Student: The target is a YrzI family small protein: MSLLFKFGLMKLSLESLERVKNDTENRIKDGLHSNNQTYIEDQTRKHQDILDELARRKQTTVVYTK

The starting binder is a nanobody: EVQLVESGGGLVQPGGSLRLSCAASGFKLIFAPMYWVRQAPGKGLEWVSEIRAVTGTTKYPDSVKGRFTISRDNAKNTLYLQMNSLRPEDTAVYYCAKGEGSSGPGVFDYRGQGTLVTVSS

Structure prediction before any mutation:
Amino acid sequence: MSLLFKFGLMKLSLESLERVKNDTENRIKDGLHSNNQTYIEDQTRKHQDILDELARRKQTTVVYTK
Amino acid sequence: EVQLVESGGGLVQPGGSLRLSCAASGFKLIFAPMYWVRQAPGKGLEWVSEIRAVTGTTKYPDSVKGRFTISRDNAKNTLYLQMNSLRPEDTAVYYCAKGEGSSGPGVFDYRGQGTLVTVSS
Repeated sequence: MSLLFKFGLMKLSLESLERVKNDTENRIKDGLHSNNQTYIEDQTRKHQDILDELARRKQTTVVYTK
Repeated sequence: EVQLVESGGGLVQPGGSLRLSCAASGFKLIFAPMYWVRQAPGKGLEWVSEIRAVTGTTKYPDSVKGRFTISRDNAKNTLYLQMNSLRPEDTAVYYCAKGEGSSGPGVFDYRGQGTLVTVSS
């Protein structure tokens, strides 16, 4: 699932990716209100992949802490 | 527009405590990884805490672990740093920072103007 999901994200326009992000965040809010931990965990993993794809497109510089 | 406004800094004696606040607008804190970073005079930025998006998992460097606690109030959209057992070495300007990606210390796209903490007798 995660590999196929990640490849799917890479094909989306920025506008579609932002829409998927918004939808995922709404699903997380719903899961929090219903206390559905398994659903929250699943959506959170998707949210992480979405955030990472957005960061990749912005070419965000990784800063190492020492 | 994303804005982060830090407050709560000041002068405190060694061994004392302070709580810093960061009021966030333009995004919901729960959906972004958030950081406190600090800059001592003449030094580079040093991260001092991370709270991950959604899960709220926290992480600290050894220099502050056990003394500092990052937390958030999602209803008020406010991030906090509780600093206990303060030492002169903690003297710095403290910044609240919004991260990008799912995690990664020091990877951020926004920060506030900072609040000064001075630890001195």

Where do they meet?

Tutor: On a helical surface spanning target Glu25 to Gln59, numbering each chain sequentially rather than by an antibody scheme. In the binder's CDR1 loop, Phe31 rests against target Glu25, Ile28, Lys29 and His47. CDR2's Val54 meets target Ile28 and Thr44. In CDR3, Glu100 forms a salt bridge with target Lys58, and Ser102 hydrogen-bonds to target Asp52. All structures and binding outcomes here are computed predictions, not measurements.

Student: Does I30F improve predicted binding over the starting design?

Tutor: Yes, predicted binding improves. In CDR1, Ile30 only grazes target Leu32, whereas Phe30 packs against it. The larger ring probably covers that hydrophobic side chain better. This becomes the parent sequence, on which the next change is made.

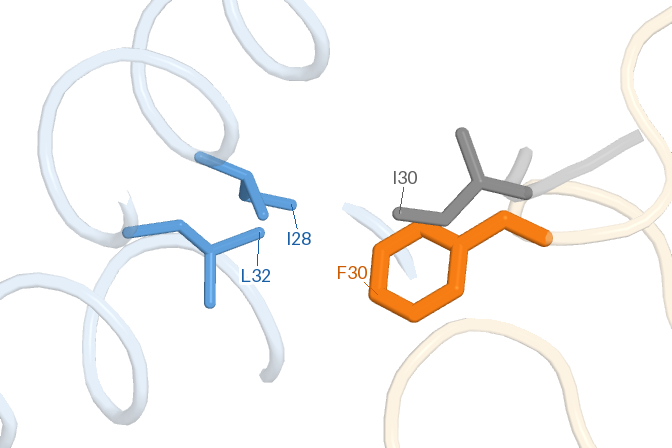
I30F beside target Ile28 and Leu32, with the old side chain gray, the new one orange and target residues blue. Throughout, dashed lines are the polar contacts of just the one model drawn; the text counts only contacts that most of the models share.

Student: Would F31W/G101A be expected to mature affinity?

Tutor: No, predicted affinity erodes sharply. In the parent, binder Phe31 is nestled against the target, and CDR3's Gly101 skims target Leu51, Asp52 and Ala55. Both changes add bulk, but the variant has no reliable placement, so neither can be singled out.

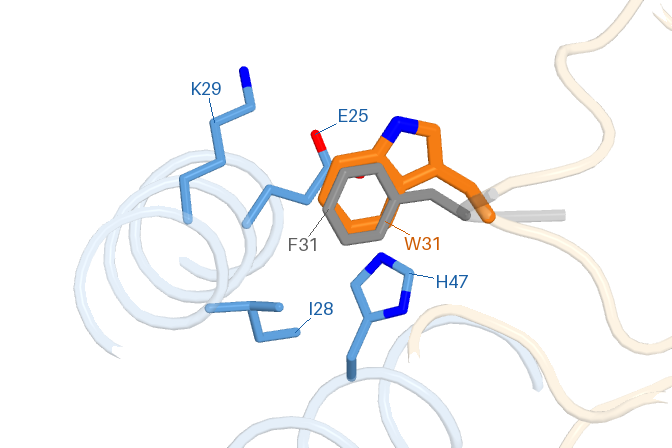
F31W with target Glu25, Ile28, Lys29 and His47.

Student: Does E100L/D109Y leave modelled binding better or worse?

Tutor: Neither; it is predicted to be about equal, so the parent stays. Both CDR3 acids give up salt bridges to target Lys58. Instead, binder Leu100 lies against target Ala55 and Thr60, while binder Tyr109 packs against that lysine and hydrogen-bonds to it. Gains and losses may cancel.

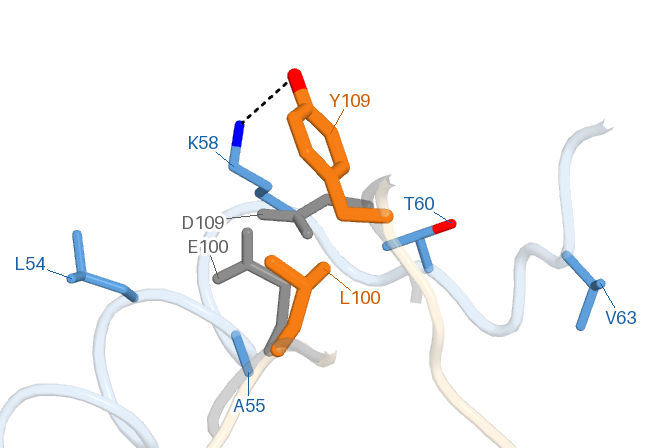
E100L/D109Y with target Leu54, Ala55, Lys58, Thr60 and Val63.

Student: How would you classify E100Q/Y110I: enhancing, neutral or detrimental?

Tutor: Neutral for predicted affinity, and it is not kept. Binder Gln100 loses the salt bridge and only brushes target Ala55 and Thr60. Binder Ile110 just reaches target Val63 and Tyr64, where tyrosine had no stable contact. This suggests that Glu100's charge is dispensable.

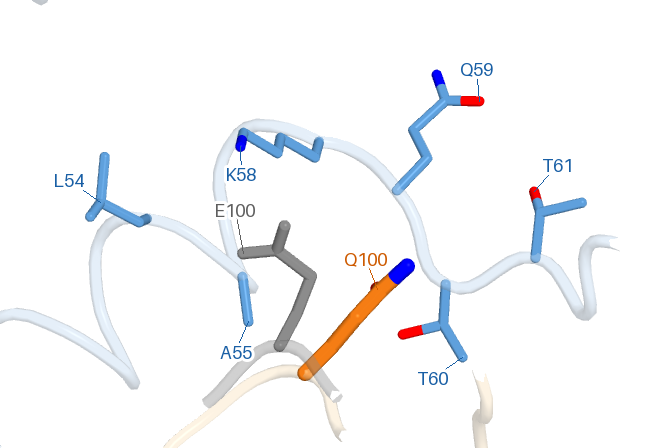
E100Q with target Leu54, Ala55, Lys58, Gln59, Thr60 and Thr61.

Student: Compared with the parent sequence, is K28D/R52L predicted to bind better?

Tutor: Yes, modelled binding improves, and both changes carry forward. CDR1's Lys28 puts a positive charge near target Lys29; Asp28 touches that lysine lightly and plausibly relieves the repulsion. In CDR2, Arg52 grazes target Gln48, while Leu52 makes no consistent contact. Either change could supply the gain.

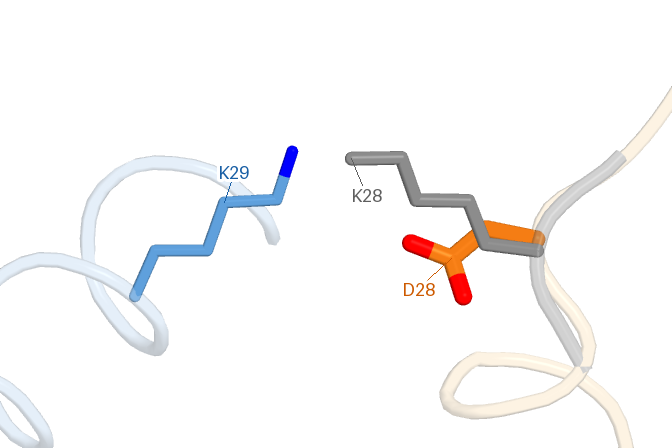
K28D with target Lys29.

Student: Would S102P count as affinity-maturing in the predictions?

Tutor: No, computed affinity falls steeply. Binder Ser102 rests on target Gln48 and hydrogen-bonds to target Asp52 through both backbone and side chain. Proline has neither an amide hydrogen nor a hydroxyl, and merely leans on Asp52 in a shifted pose. Losing those bonds is the likely cost.

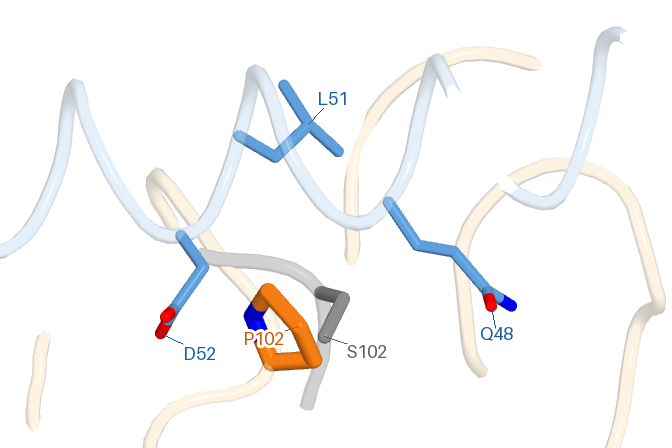
S102P with target Gln48, Leu51 and Asp52.

Student: Is D28K/P33N better or worse than the parent sequence?

Tutor: Far worse in predicted binding. Binder Lys28 loses aspartate's light contact with target Lys29. CDR1's Pro33 skims target Leu51, and Asn33 skims Gln48 too. The pose moves, bringing framework Leu45 onto target Val63 while binder Glu100 stops packing against target Lys58. The restored positive charge, a looser loop, or both may be responsible.

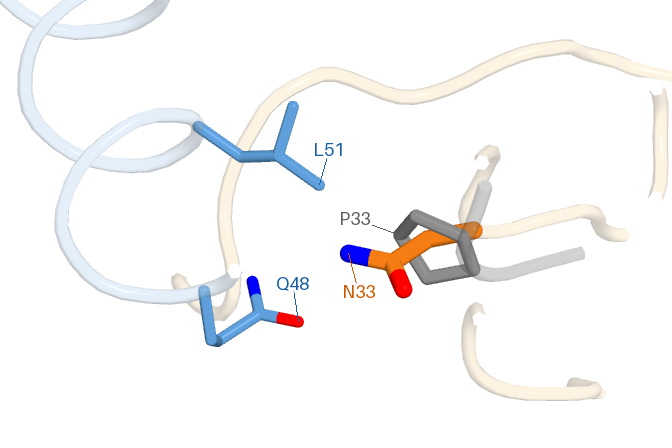
P33N with target Gln48 and Leu51.

Student: Is E100L/V107Q enhancing, neutral or detrimental?

Tutor: Enhancing for predicted affinity, so this becomes the parent sequence. With a shift in pose, binder Leu100 packs against target Lys58, giving up glutamate's salt bridge and its packing on target Ala55. Binder position 107 trades a faint contact with target Thr60 for one with Gln59. Leucine may suit lysine's hydrocarbon stem, but E100L was neutral alongside D109Y, so the credit belongs to the pair.

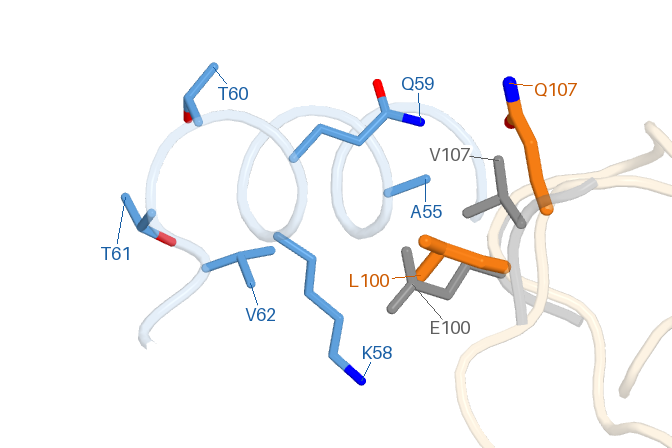
E100L/V107Q with target Ala55, Lys58, Gln59, Thr60, Thr61 and Val62.

Student: Does the F31Y version improve modelled binding?

Tutor: No, predicted binding declines. Binder Tyr31 keeps the packing against target Glu25, Ile28 and His47 and hydrogen-bonds to Glu25's backbone, but loses Lys29. The pose shifts, and binder Phe108 meets target Val62 and Tyr64. Accommodating the hydroxyl seems to cost more than these contacts return.

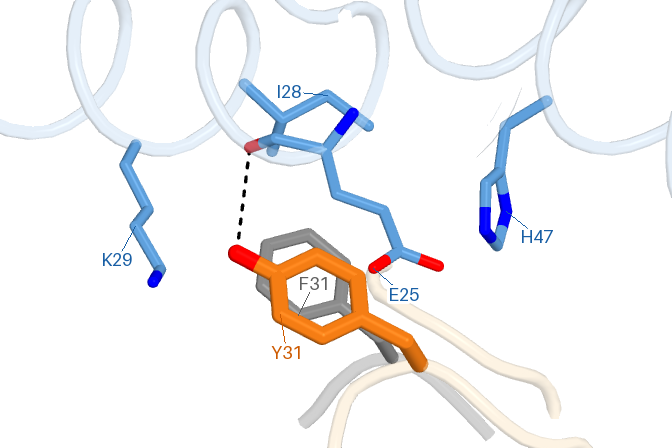
F31Y with target Glu25, Ile28, Lys29 and His47.

Student: Would G101Y/S102K be expected to mature affinity?

Tutor: No, predicted affinity drops greatly, with no dependable pose. Lysine might seem a match for target Asp52, but it removes the binder serine's hydroxyl that bonds there, while tyrosine puts a ring where glycine lies close to the helix. Either could disrupt CDR3's fit.

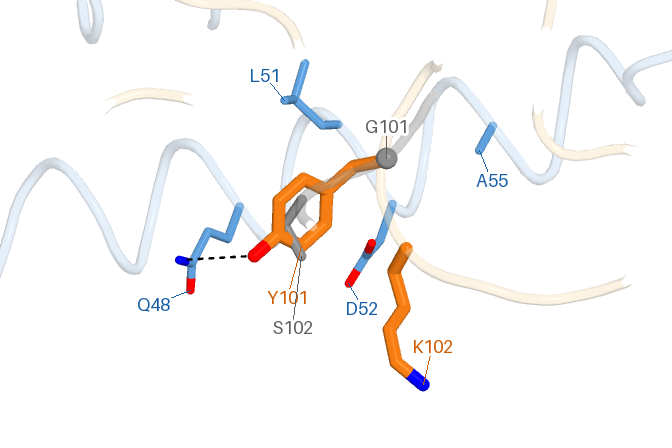
G101Y/S102K with target Gln48, Leu51, Asp52 and Ala55.

Student: Does L100K/G101A leave the binder better or worse off?

Tutor: Much worse, by prediction, and its placement is uncertain. Replacing binder Leu100 with lysine could repel target Lys58. Alanine at binder position 101 has now featured in two large losses, so even a methyl may crowd the helix, though neither round isolates it.

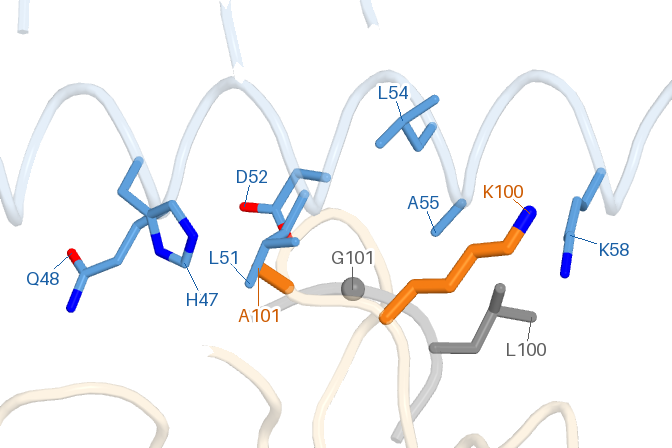
L100K/G101A laid onto the parent's pose, with target His47, Gln48, Leu51, Asp52, Leu54, Ala55 and Lys58.

Student: How would you classify D28Y/G101L?

Tutor: Strongly detrimental to predicted affinity. The binder loses its negative charge near target Lys29 and gains a branched side chain where glycine skims target Leu51, Asp52 and Ala55. Crowding is plausible, but there is no trustworthy pose to show new contacts.

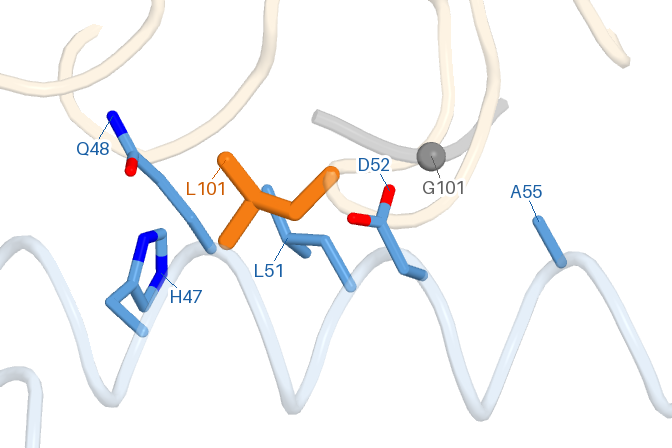
G101L laid onto the parent's pose, with target His47, Gln48, Leu51, Asp52 and Ala55.

Student: Is F31V predicted to improve on the parent sequence?

Tutor: No, modelled binding declines sharply. Binder Val31 still packs against target Glu25, but no longer against Ile28, Lys29 or His47. The shifted pose lets binder Asp28 form a salt bridge with target Lys29, which does not compensate. Valine is probably too short to replace the ring.

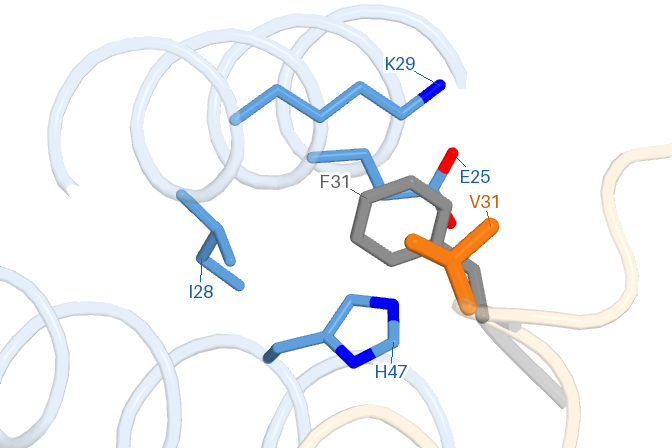
F31V with target Glu25, Ile28, Lys29 and His47.

Student: Would G101W alone mature predicted affinity?

Tutor: No, computed affinity erodes severely. Binder Trp101 packs against target Asp52, which glycine only skimmed, but the pose moves and binder Leu100 comes off target Lys58. This isolated change suggests that glycine's small size or backbone freedom lets CDR3 settle against the helix.

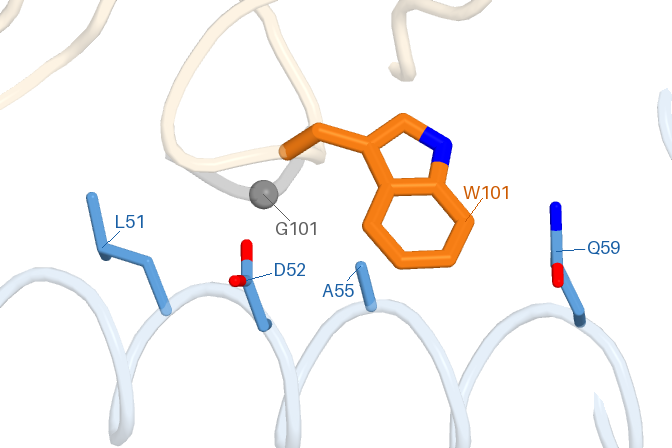
G101W with target Leu51, Asp52, Ala55 and Gln59.

Student: Tell me whether F31R/S102G comes out better or worse.

Tutor: Far worse for predicted binding, and no convincing arrangement emerges. Arginine replaces the binder's aromatic ring with a positive charge near target Lys29, and glycine removes the hydroxyl that bonds to target Asp52. Both patches may suffer, in unknown proportions.

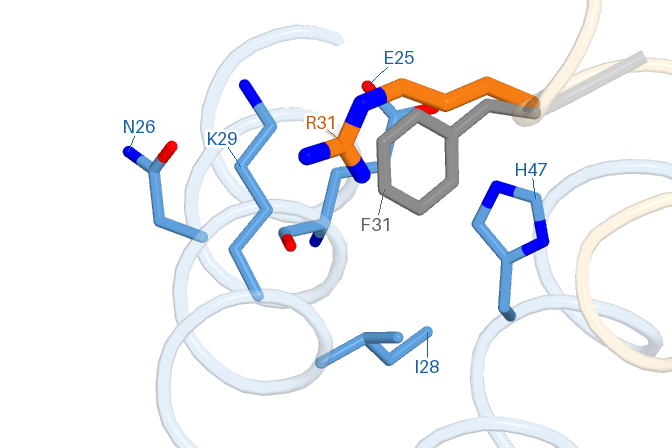
F31R laid onto the parent's pose, with target Glu25, Asn26, Ile28, Lys29 and His47.

Student: Is P33V enhancing, neutral or detrimental?

Tutor: Highly detrimental in the prediction. Binder Pro33 brushes target Leu51, whereas Val33 brushes target Thr44 in a different pose altogether. Such light contacts don't explain the loss. Proline may hold CDR1 in shape, which would also fit the round containing P33N.

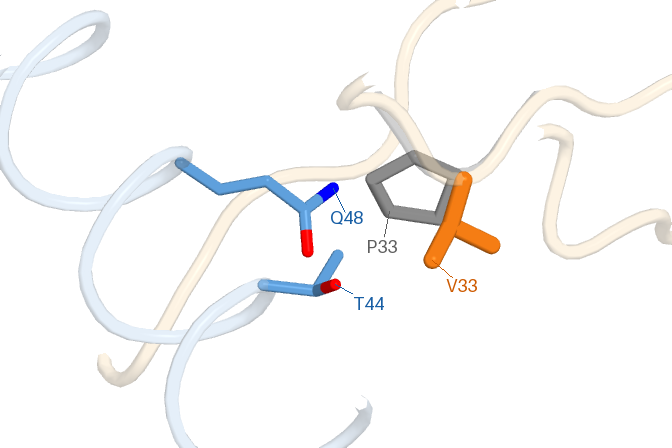
P33V with target Thr44 and Gln48, the old binder laid onto the new pose.

Student: Does L100S/G101F improve computed binding?

Tutor: No, predicted binding falls a long way, leaving the pose unresolved. Serine offers less hydrocarbon than binder Leu100 to lay against target Lys58, and phenylalanine adds bulk at binder position 101. Their effects are entangled, but every variant replacing that glycine has fared badly.

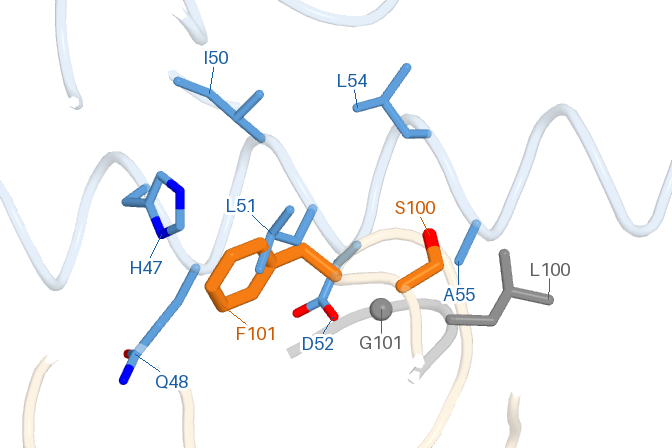
L100S/G101F laid onto the parent's pose, with target His47, Gln48, Ile50, Leu51, Asp52, Leu54 and Ala55.

Student: Would V54Y be predicted to mature affinity?

Tutor: No, modelled affinity erodes greatly. Binder Tyr54 keeps valine's contact with target Thr44, adds packing against His47 and Gln48, and hydrogen-bonds to His47, but loses target Ile28. The pose shifts, and binder Asp28 gains a salt bridge to target Lys29. Valine's compact hydrophobic fit apparently matters more than these additions.

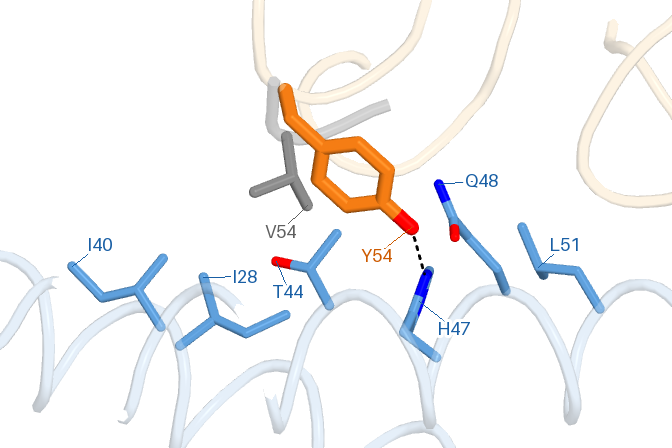
V54Y with target Ile28, Ile40, Thr44, His47, Gln48 and Leu51.

Student: And how would you classify A53H?

Tutor: Strongly detrimental to predicted affinity. CDR2's Ala53 just reaches target His47; histidine hydrogen-bonds to it and presses against it, Gln48 and Leu51. As the binder shifts, its Trp47 and Phe108 meet target Tyr64, and its Leu100 meets target Thr60. The added contacts don't explain the loss, though the larger side chain may force a poorer overall fit.

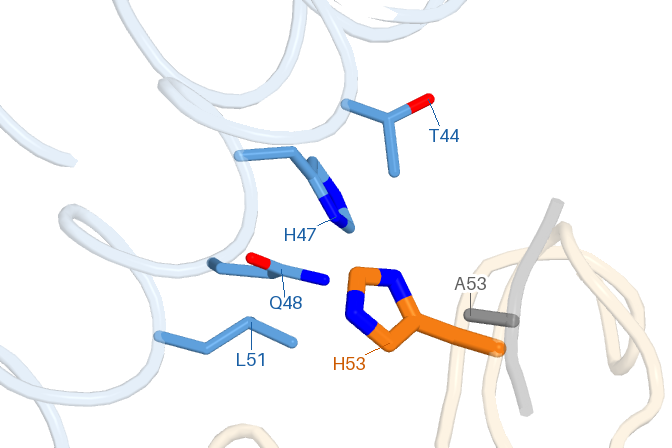
A53H with target Thr44, His47, Gln48 and Leu51.

Student: Which design comes out best overall?

Tutor: The one carrying K28D/I30F/R52L/E100L/V107Q: EVQLVESGGGLVQPGGSLRLSCAASGFDLFFAPMYWVRQAPGKGLEWVSEILAVTGTTKYPDSVKGRFTISRDNAKNTLYLQMNSLRPEDTAVYYCAKGLGSSGPGQFDYRGQGTLVTVSS

It is predicted to bind far better than the start, with a confidently modelled interface.

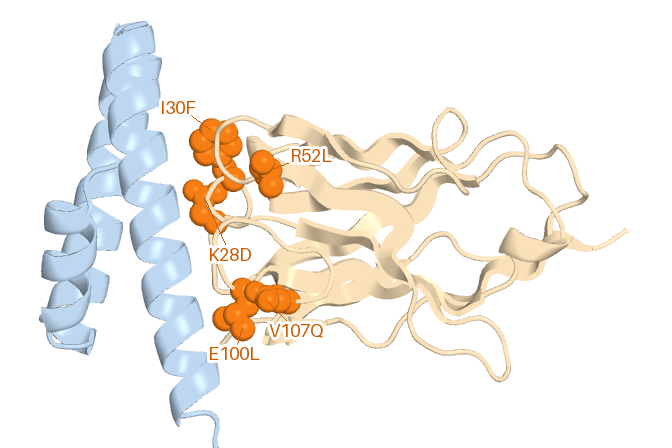
The whole final complex, with the target pale blue, the binder pale orange and side chains that differ from the start as orange spheres.

Student: So what does this target want from a binder?

Tutor: The predictions favor hydrophobic side chains of fitting size in CDR1 and CDR2: Phe30 on target Leu32, Phe31 against target Glu25, Ile28, Lys29 and His47, and compact Val54 on target Ile28 and Thr44. In CDR3, they favor Ser102 hydrogen-bonding to target Asp52, with Leu100 packing against target Lys58 and Asp109 supplying a salt bridge to it. Binder Asp28, Leu52, Leu100 and Gln107 are supported only through paired changes.

They also favor keeping the binder's Pro33, Ala53 and Gly101, which touch lightly but may set loop shape and spacing. They argue against bulk at binder positions 53, 54 and 101, against replacing Phe31 or Ser102, and more tentatively against positive charge near target Lys29 or Lys58. Extra contacts alone are a poor guide, since several variants gain them and are still predicted to bind worse.